# Nanobody variants against a helix-turn-helix domain-containing protein

The target, a helix-turn-helix domain-containing protein: MSDKTEALVVSPLLDSREVAAYLKVSESTLSRWRSAGTGPPFLRLGGIARYRLDAMDRWLSELEHDHASEI

The starting nanobody, numbered sequentially along its chain: EVQLVESGGGLVQAGGSLRLSCAASGFVSNILLDGWYRQAPGKQRVVVASIIILGRTTYANSVKGRFTISRDNAKNTVYLQMNSLKPEDTAVYYCARVYVLDDEIKFSWGQGTQVTVSS

In silico complex, binder last:
């Protein structure tokens, strides 16, 4: 990391359980979203889904645009 | 299913302030994002401010430092404090909520409230 003065922009990695709690959805919902490509972006680390908090925040922000004309 | 009702719009002189309210009703769990949008005549509806489930806020550059979005969970209400208003802020303001119902991401709009800023 460039050791900049910002507080190490290290986004926590969340597991599926933590993301489910964060979004107030079930882990089954997250699994279906992963399969459909509609939920938060994720990484596979050793076959286990992990979610970066900053990427999840970006995904949430994109919802404000993607749903603006829910028609 | 979420229903949203805006209030607090009106006519104000430039430099003035208004606070918009968005009262949410119905089933109000699993909220991903609340937002305020505005639409001037003949223009696209654009996002002005948003607040996500963790409370992080985002603002359009044109309103940054003048507008503040906040949420009162006890009253199930989202606010937009608008300070230092300018004639270009004149628009119909809509609140919106993004939420999850039956594993689907849903989006609801309010009916809008007119804000008119006179010079």
């Amino acid at each position: 990391m460039s050791d900049k003065t910002e507080a190490l922009v290290v986004s926590p990695l969340l597991d599926s359980r933590e993301v489910a709690a964060y979004l107030k959805v079930s882990e089954s919902t997250l699994s279906r979203w992963r399969s459909a490509g509609t939920g938060p972006p994720f990484l596979r680390l050793g076959g286990i889904a992990r979610y970066r908090l900053d990427a999840m925040d970006r995904w949430l922000s994109e919802l404000e645009h993607d749903h603006a004309s829910e028609i | 299913e979420v229903q949203l009702v805006e209030s607090g719009g009106g006519l104000v002189q430039a430099g003035g302030s208004l606070r918009l309210s968005c009262a949410a009703s119905g089933f109000v769990s699993n909220i991903l994002l609340d937002g305020w949008y505005r639409q001037a005549p003949g223009k696209q509806r654009v996002v002005v401010a948003s607040i996500i489930i963790l409370g992080r806020t985002t603002y359009a550059n044109s309103v940054k430092g003048r507008f503040t979005i906040s949420r009162d969970n006890a009253k199930n209400t989202v606010y937009l404090q608008m300070n230092s208003l300018k004639p270009e802020d004149t628009a119909v303001y809509y609140c919106a909520r993004v939420y999850v119902l039956d594993d689907e991401i849903k989006f609801s709009w309010g009916q809008g409230t007119q804000v008119t800023v006179s010079s």

All structures and binding effects described here are computed predictions; none has been measured.

## CDR1 and CDR3

The first variant changes the binder's N to H at position 30, in CDR1, and D to T at position 103, in CDR3. N30 only grazes target K24, whereas D103 forms a salt bridge with target R32 and hydrogen bonds to T29 and, through its backbone, W33. The variant is a poorer predicted binder and cannot be placed reliably on the target. Losing the salt bridge may contribute. The starting design remains the parent sequence, which changes only when a variant surpasses it.

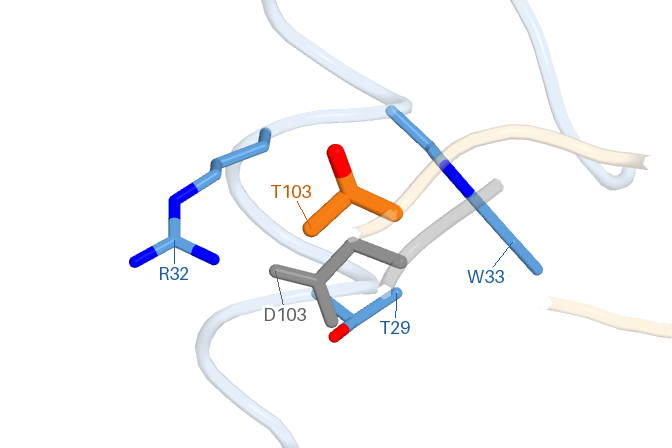
D to T at position 103, with the old side chain gray, the new one orange, and target T29, R32 and W33 blue. Each close-up shows one of several predicted models, with close polar atoms joined by dashes; the text goes by what most predictions agree on, which may be fewer bonds.

Next come L to S at position 32 and I to L at position 105. Binder L32 rests against target L63, and I105 against target W33 and W59. This pair is inferior by the score, and its binding geometry is uncertain. Serine offers less nonpolar surface and leucine branches differently from isoleucine, so either could loosen the hydrophobic fit.

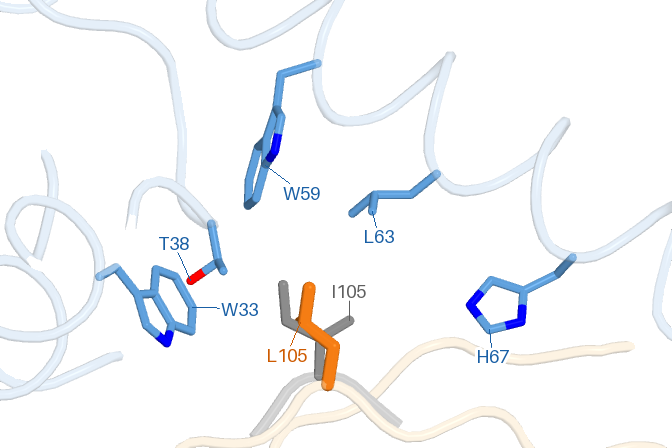
I to L at position 105, near target W33 and W59.

Another variant combines L to V at position 32 with F to V at position 107, replacing side chains that touch target L63 and H67, respectively. It is a poorer predicted binder. No dependable complex emerges, perhaps because the shorter valines cannot reach as far.

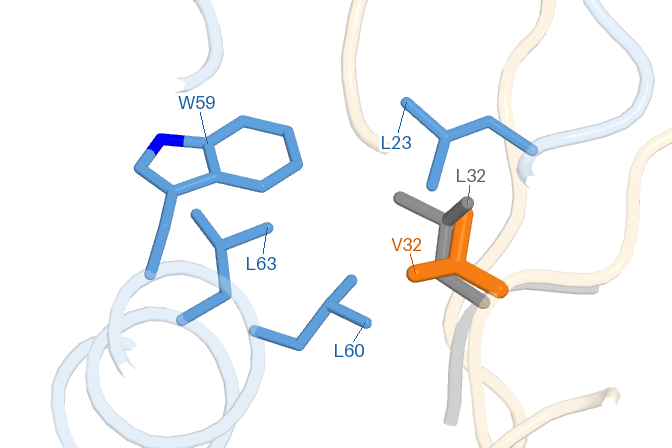
L to V at position 32, facing target L23, W59, L60 and L63.

A single substitution, N to S at position 30, replaces the asparagine that brushes target K24. The result is far superior by the score and becomes the parent sequence. S30 hydrogen bonds to the backbone of target L23 and lies against K24, while binder L33 gains contact with target L63. The small hydroxyl side chain probably fits closely where the target helix gives way to a loop.

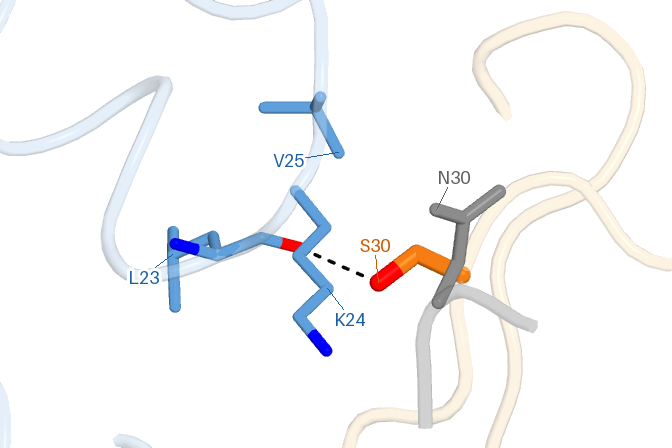
N to S at position 30, beside target L23, K24 and V25.

The next variant carries I to Y at position 53, in CDR2, and D to F at position 103. I53 touches target L23, K24 and L60, while D103 bonds with target T29, R32 and W33. The variant is inferior by the score. Y53 retains only K24, and F103 keeps the backbone bond to W33 but loses the salt bridge and the T29 hydrogen bond. Binder L32 also leaves target L60 and L63, so the cost may be spread across several loops.

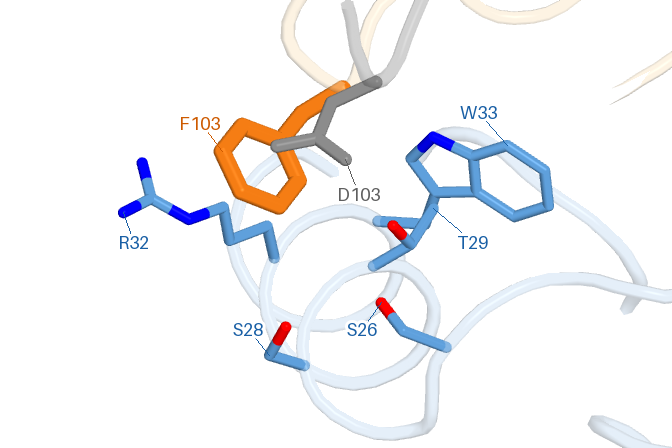
D to F at position 103, near target T29, R32 and W33.

S to K at position 30 is paired with D to S at position 103, exchanging the partners of the target's L23 backbone and R32 side chain. This is a far poorer predicted binder, with no trustworthy placement. Two polar anchors are removed together, and the new lysine may also be repelled by target K24.

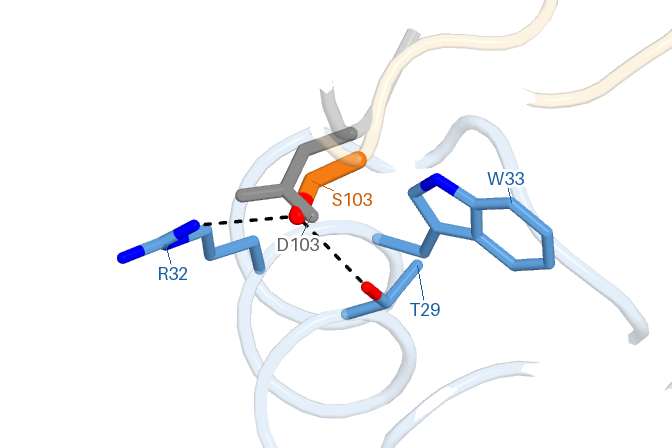
D to S at position 103, with target T29, R32 and W33.

## Around target K24, D57 and H67

S to E at position 29 alters a CDR1 residue that only skims target K24. The variant is comparable by the score and is not carried forward. Glutamate makes the same marginal contact, suggesting that it is poorly placed to pair with the lysine.

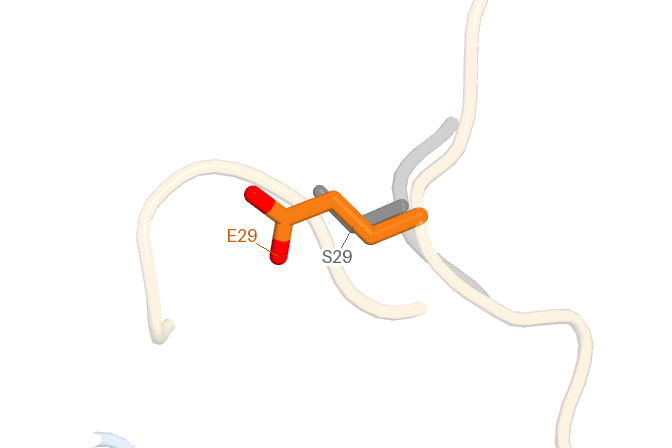
S to E at position 29, with no target residue near enough to draw.

R to D at position 56 reverses the charge of a CDR2 residue that hydrogen bonds to target S61 and the backbone of D57. Predicted binding is essentially unchanged, and the parent sequence stays. D56 loses those bonds and sits near the like charge of D57, while binder L33 picks up target S61. The contacts do not readily explain this tolerance.

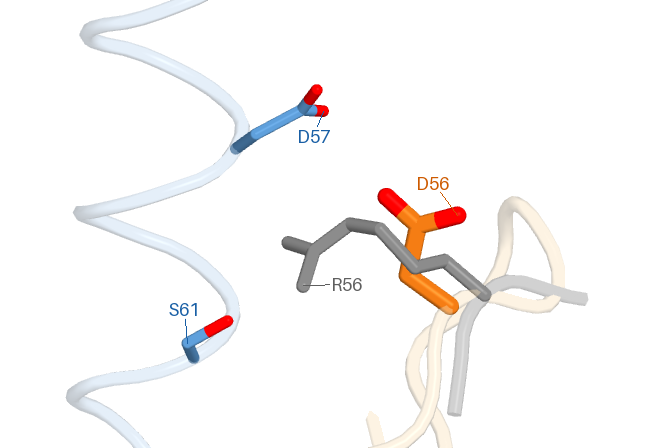
R to D at position 56, beside target D57 and S61.

S to E at position 29 now accompanies F to K at position 107. S29 lies at the fringe of target K24, and F107 leans on target H67. The pair makes a better predicted binder, and both substitutions enter the parent sequence. E29 remains peripheral, and K107 just reaches target L63 and E64. Since E29 alone makes little difference, lysine is the likelier contributor, possibly because its charge suits this acidic stretch of the target.

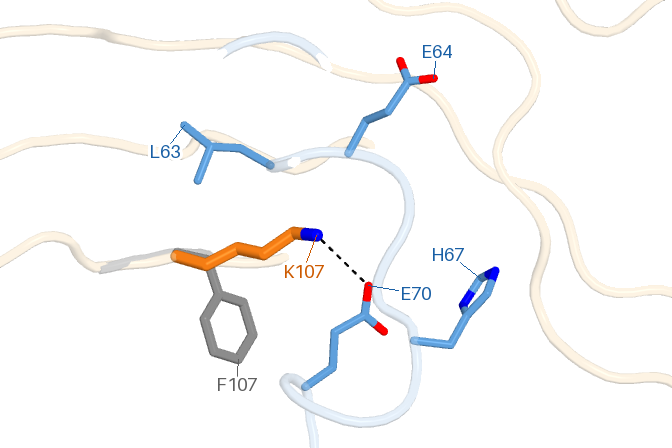
F to K at position 107, near target L63, E64, H67 and E70.

## The hydrophobic patch and the neighbouring loop

L to W at position 32 enlarges the side chain that meets target L60 and L63. The variant is inferior by the score. Yet W32 touches target L23, W33, W59, L60 and L63 and hydrogen bonds to the L23 backbone. Binder R56 loses its bond to target D57, and D103 its close fit against target R32, so accommodating the ring may disturb the rest of the interface.

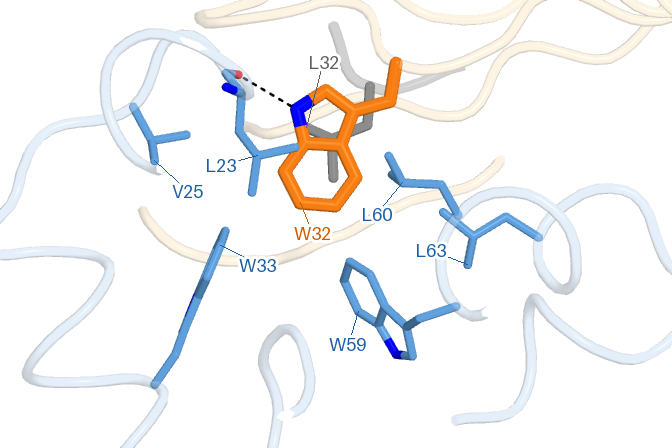
L to W at position 32, among target L23, W33, W59, L60 and L63.

The next substitutions are E to S at position 29 and S to N at position 30. E29 scarcely meets target K24, while S30 bonds to the target's L23 backbone. The variant is a far poorer predicted binder. S29 has no lasting contact, and N30 bonds to the K24 backbone instead. The earlier single substitutions point to position 30 as the main cause.

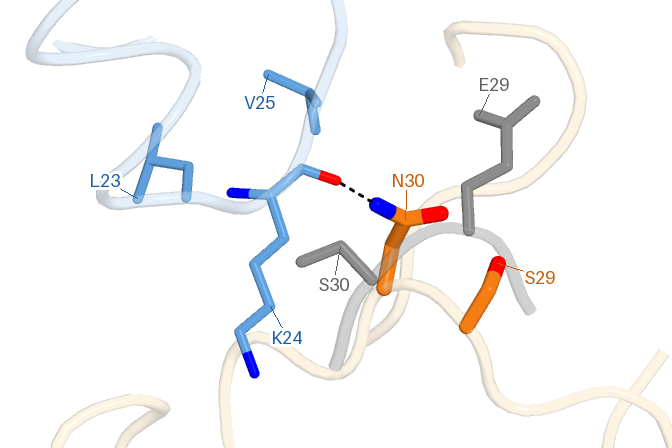
E to S at position 29 and S to N at position 30, by target L23, K24 and V25.

In CDR3, V to F at position 100 joins D to T at position 103. V100 nestles against target V25 and W33, and D103 pairs with target R32. This variant is far inferior by the score, and its placement is unresolved. Crowding by phenylalanine could compound the loss of the charge pair.

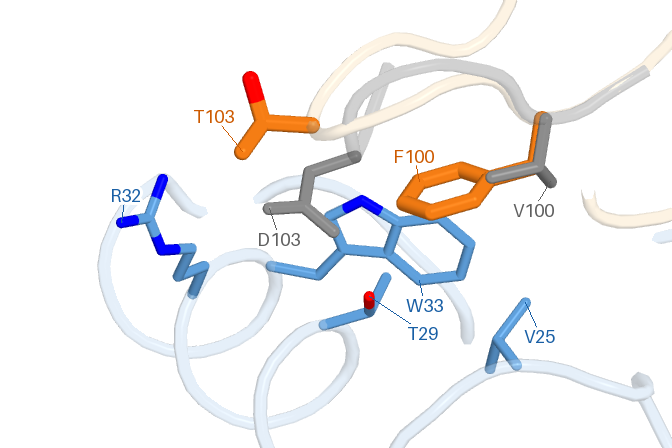
V to F at position 100 and D to T at position 103, overlaid on the parent's pose with target V25, T29, R32 and W33.

L to N at position 33 puts an amide where a CDR1 leucine contacts target L63 and E64. A poorer predicted binder results. N33 hydrogen bonds to target E64 and the L60 backbone but gives up L63, and binder R56 loses its bonds to target D57 and S61. The new bonds may not repay the cost of stripping water from an amide and losing nonpolar contact.

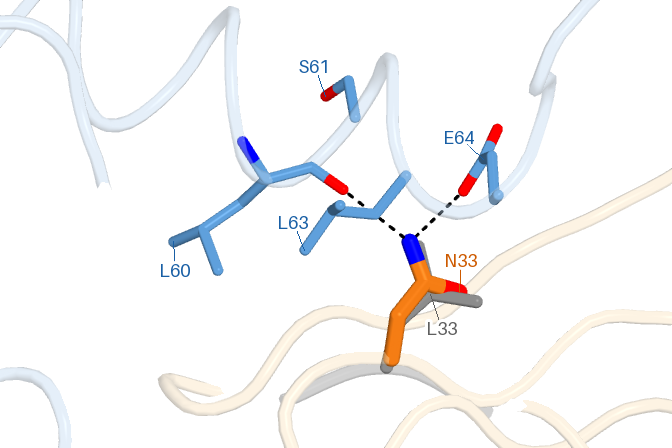
L to N at position 33, with target L60, S61, L63 and E64.

S to W at position 30 comes with K to Y at position 107. S30 holds the backbone of target L23, while K107 lightly touches target L63 and E64. By the score, the variant is far inferior. It has no reliable modelled arrangement; tryptophan may be too large for the serine site, although tyrosine could share the blame.

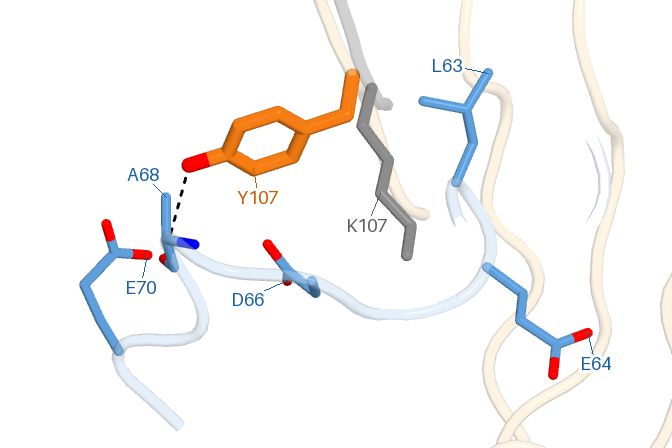
K to Y at position 107, near target L63, E64, D66 and E70.

S to E at position 30, on its own, replaces the serine lying against target L23 and K24. This is a far poorer predicted binder, without a well-defined complex. Glutamate is longer and cannot donate a hydrogen bond to a backbone carbonyl, which probably outweighs any attraction to K24.

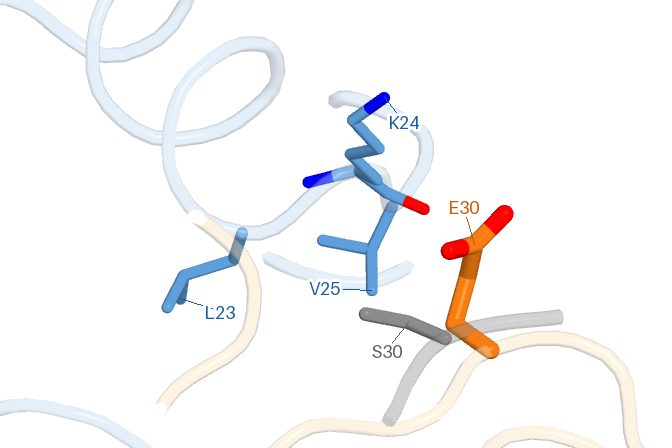
S to E at position 30, beside target L23, K24 and V25.

L to W at position 32 is now combined with K to R at position 107. L32 sits on target L60 and L63, and K107 at the edge of L63 and E64. The combination is inferior by the score. W32 again spreads across the hydrophobic patch and R107 bonds to the L63 backbone, but binder V47, R56 and D103 each lose an interaction. Arginine apparently does not offset the bulky ring.

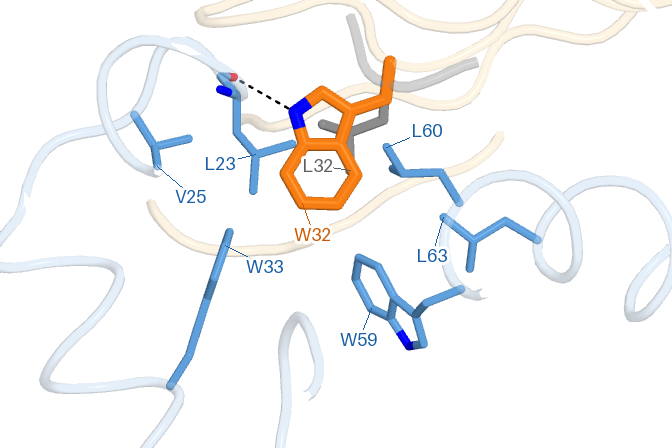
L to W at position 32, with target L23, V25, W33, W59, L60 and L63.

## CDR2, CDR3 and the target helices

S to E at position 50 changes a CDR2 residue that hydrogen bonds to target E64. The variant is a far poorer predicted binder. E50 makes only glancing contact with target S61, E64 and H65, and the binder's framework loses both the Y37 bond and the V47 contact to E64. A longer, negative side chain likely crowds and repels that glutamate.

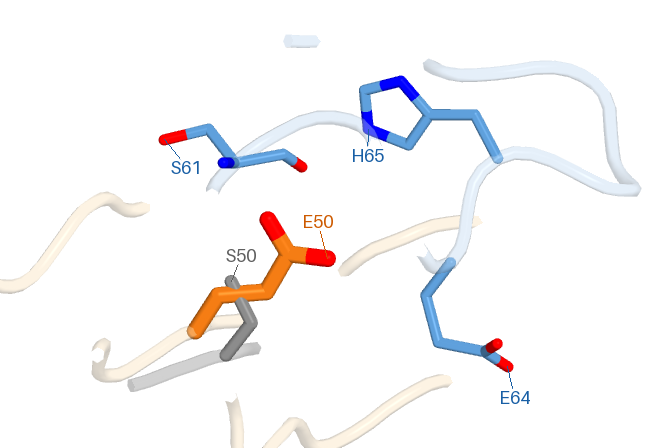
S to E at position 50, near target S61, E64 and H65.

Also in CDR2, L to S at position 54 is paired with R to I at position 56. L54 touches target Y22, and R56 bonds to target D57 and S61. The variant is superior by the score and becomes the parent sequence. S54 keeps the Y22 contact and adds a hydrogen bond, I56 rests against D57, and binder L33 gains target S61. Either the added bond or the new packing could be responsible.

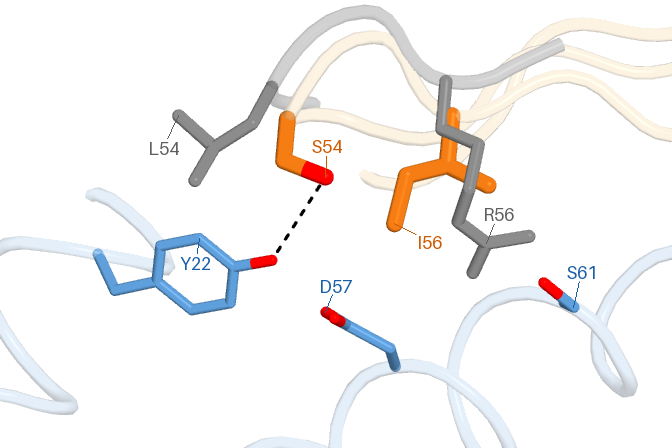
L to S at position 54 and R to I at position 56, with target Y22, D57 and S61.

I to L at position 56 and V to D at position 100 alter the residue touching target D57 and the one touching target V25 and W33. The outcome is far inferior by the score. L56 makes no stable contact, and D100 hydrogen bonds to W33 but leaves V25. Binder S30 also loses target L23 and K24. A charge in this nonpolar site may shift the binder, though the two substitutions are not separated.

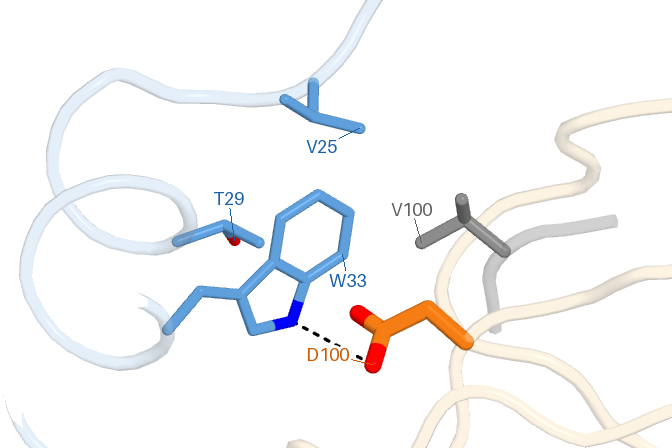
V to D at position 100, near target V25, T29 and W33.

## The whole interface

The best design carries E29, S30, S54, I56 and K107 and is a far better predicted binder than the start, with a confidently modelled interface.

Its sequence: EVQLVESGGGLVQAGGSLRLSCAASGFVESILLDGWYRQAPGKQRVVVASIIISGITTYANSVKGRFTISRDNAKNTVYLQMNSLKPEDTAVYYCARVYVLDDEIKKSWGQGTQVTVSS

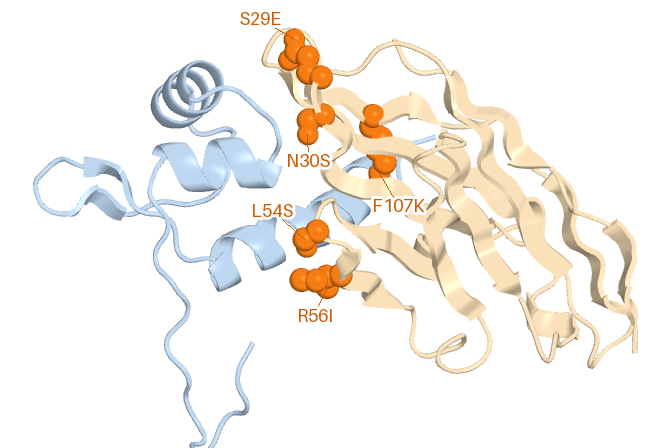
The final complex, with the target pale blue, the binder pale orange, and side chains that differ from the start as orange spheres.

The predictions favor small hydroxyl side chains at two binder positions: serine at 30 for the backbone of target L23, and serine at 50 for target E64. They also favor moderately sized aliphatic residues over the target's hydrophobic patch of L23, V25, W33, W59, L60 and L63. Single substitutions support binder L32 and L33, while I53, V100 and I105 have support only from paired ones. The same caution applies to aspartate at 103 opposite target R32, serine at 54 with isoleucine at 56, and lysine at 107.

The predictions disfavor larger side chains at position 30, glutamate at 50, tryptophan at 32, and polar replacements within the hydrophobic patch. Extra contacts or hydrogen bonds at one position appear to help little when they come at the expense of those elsewhere.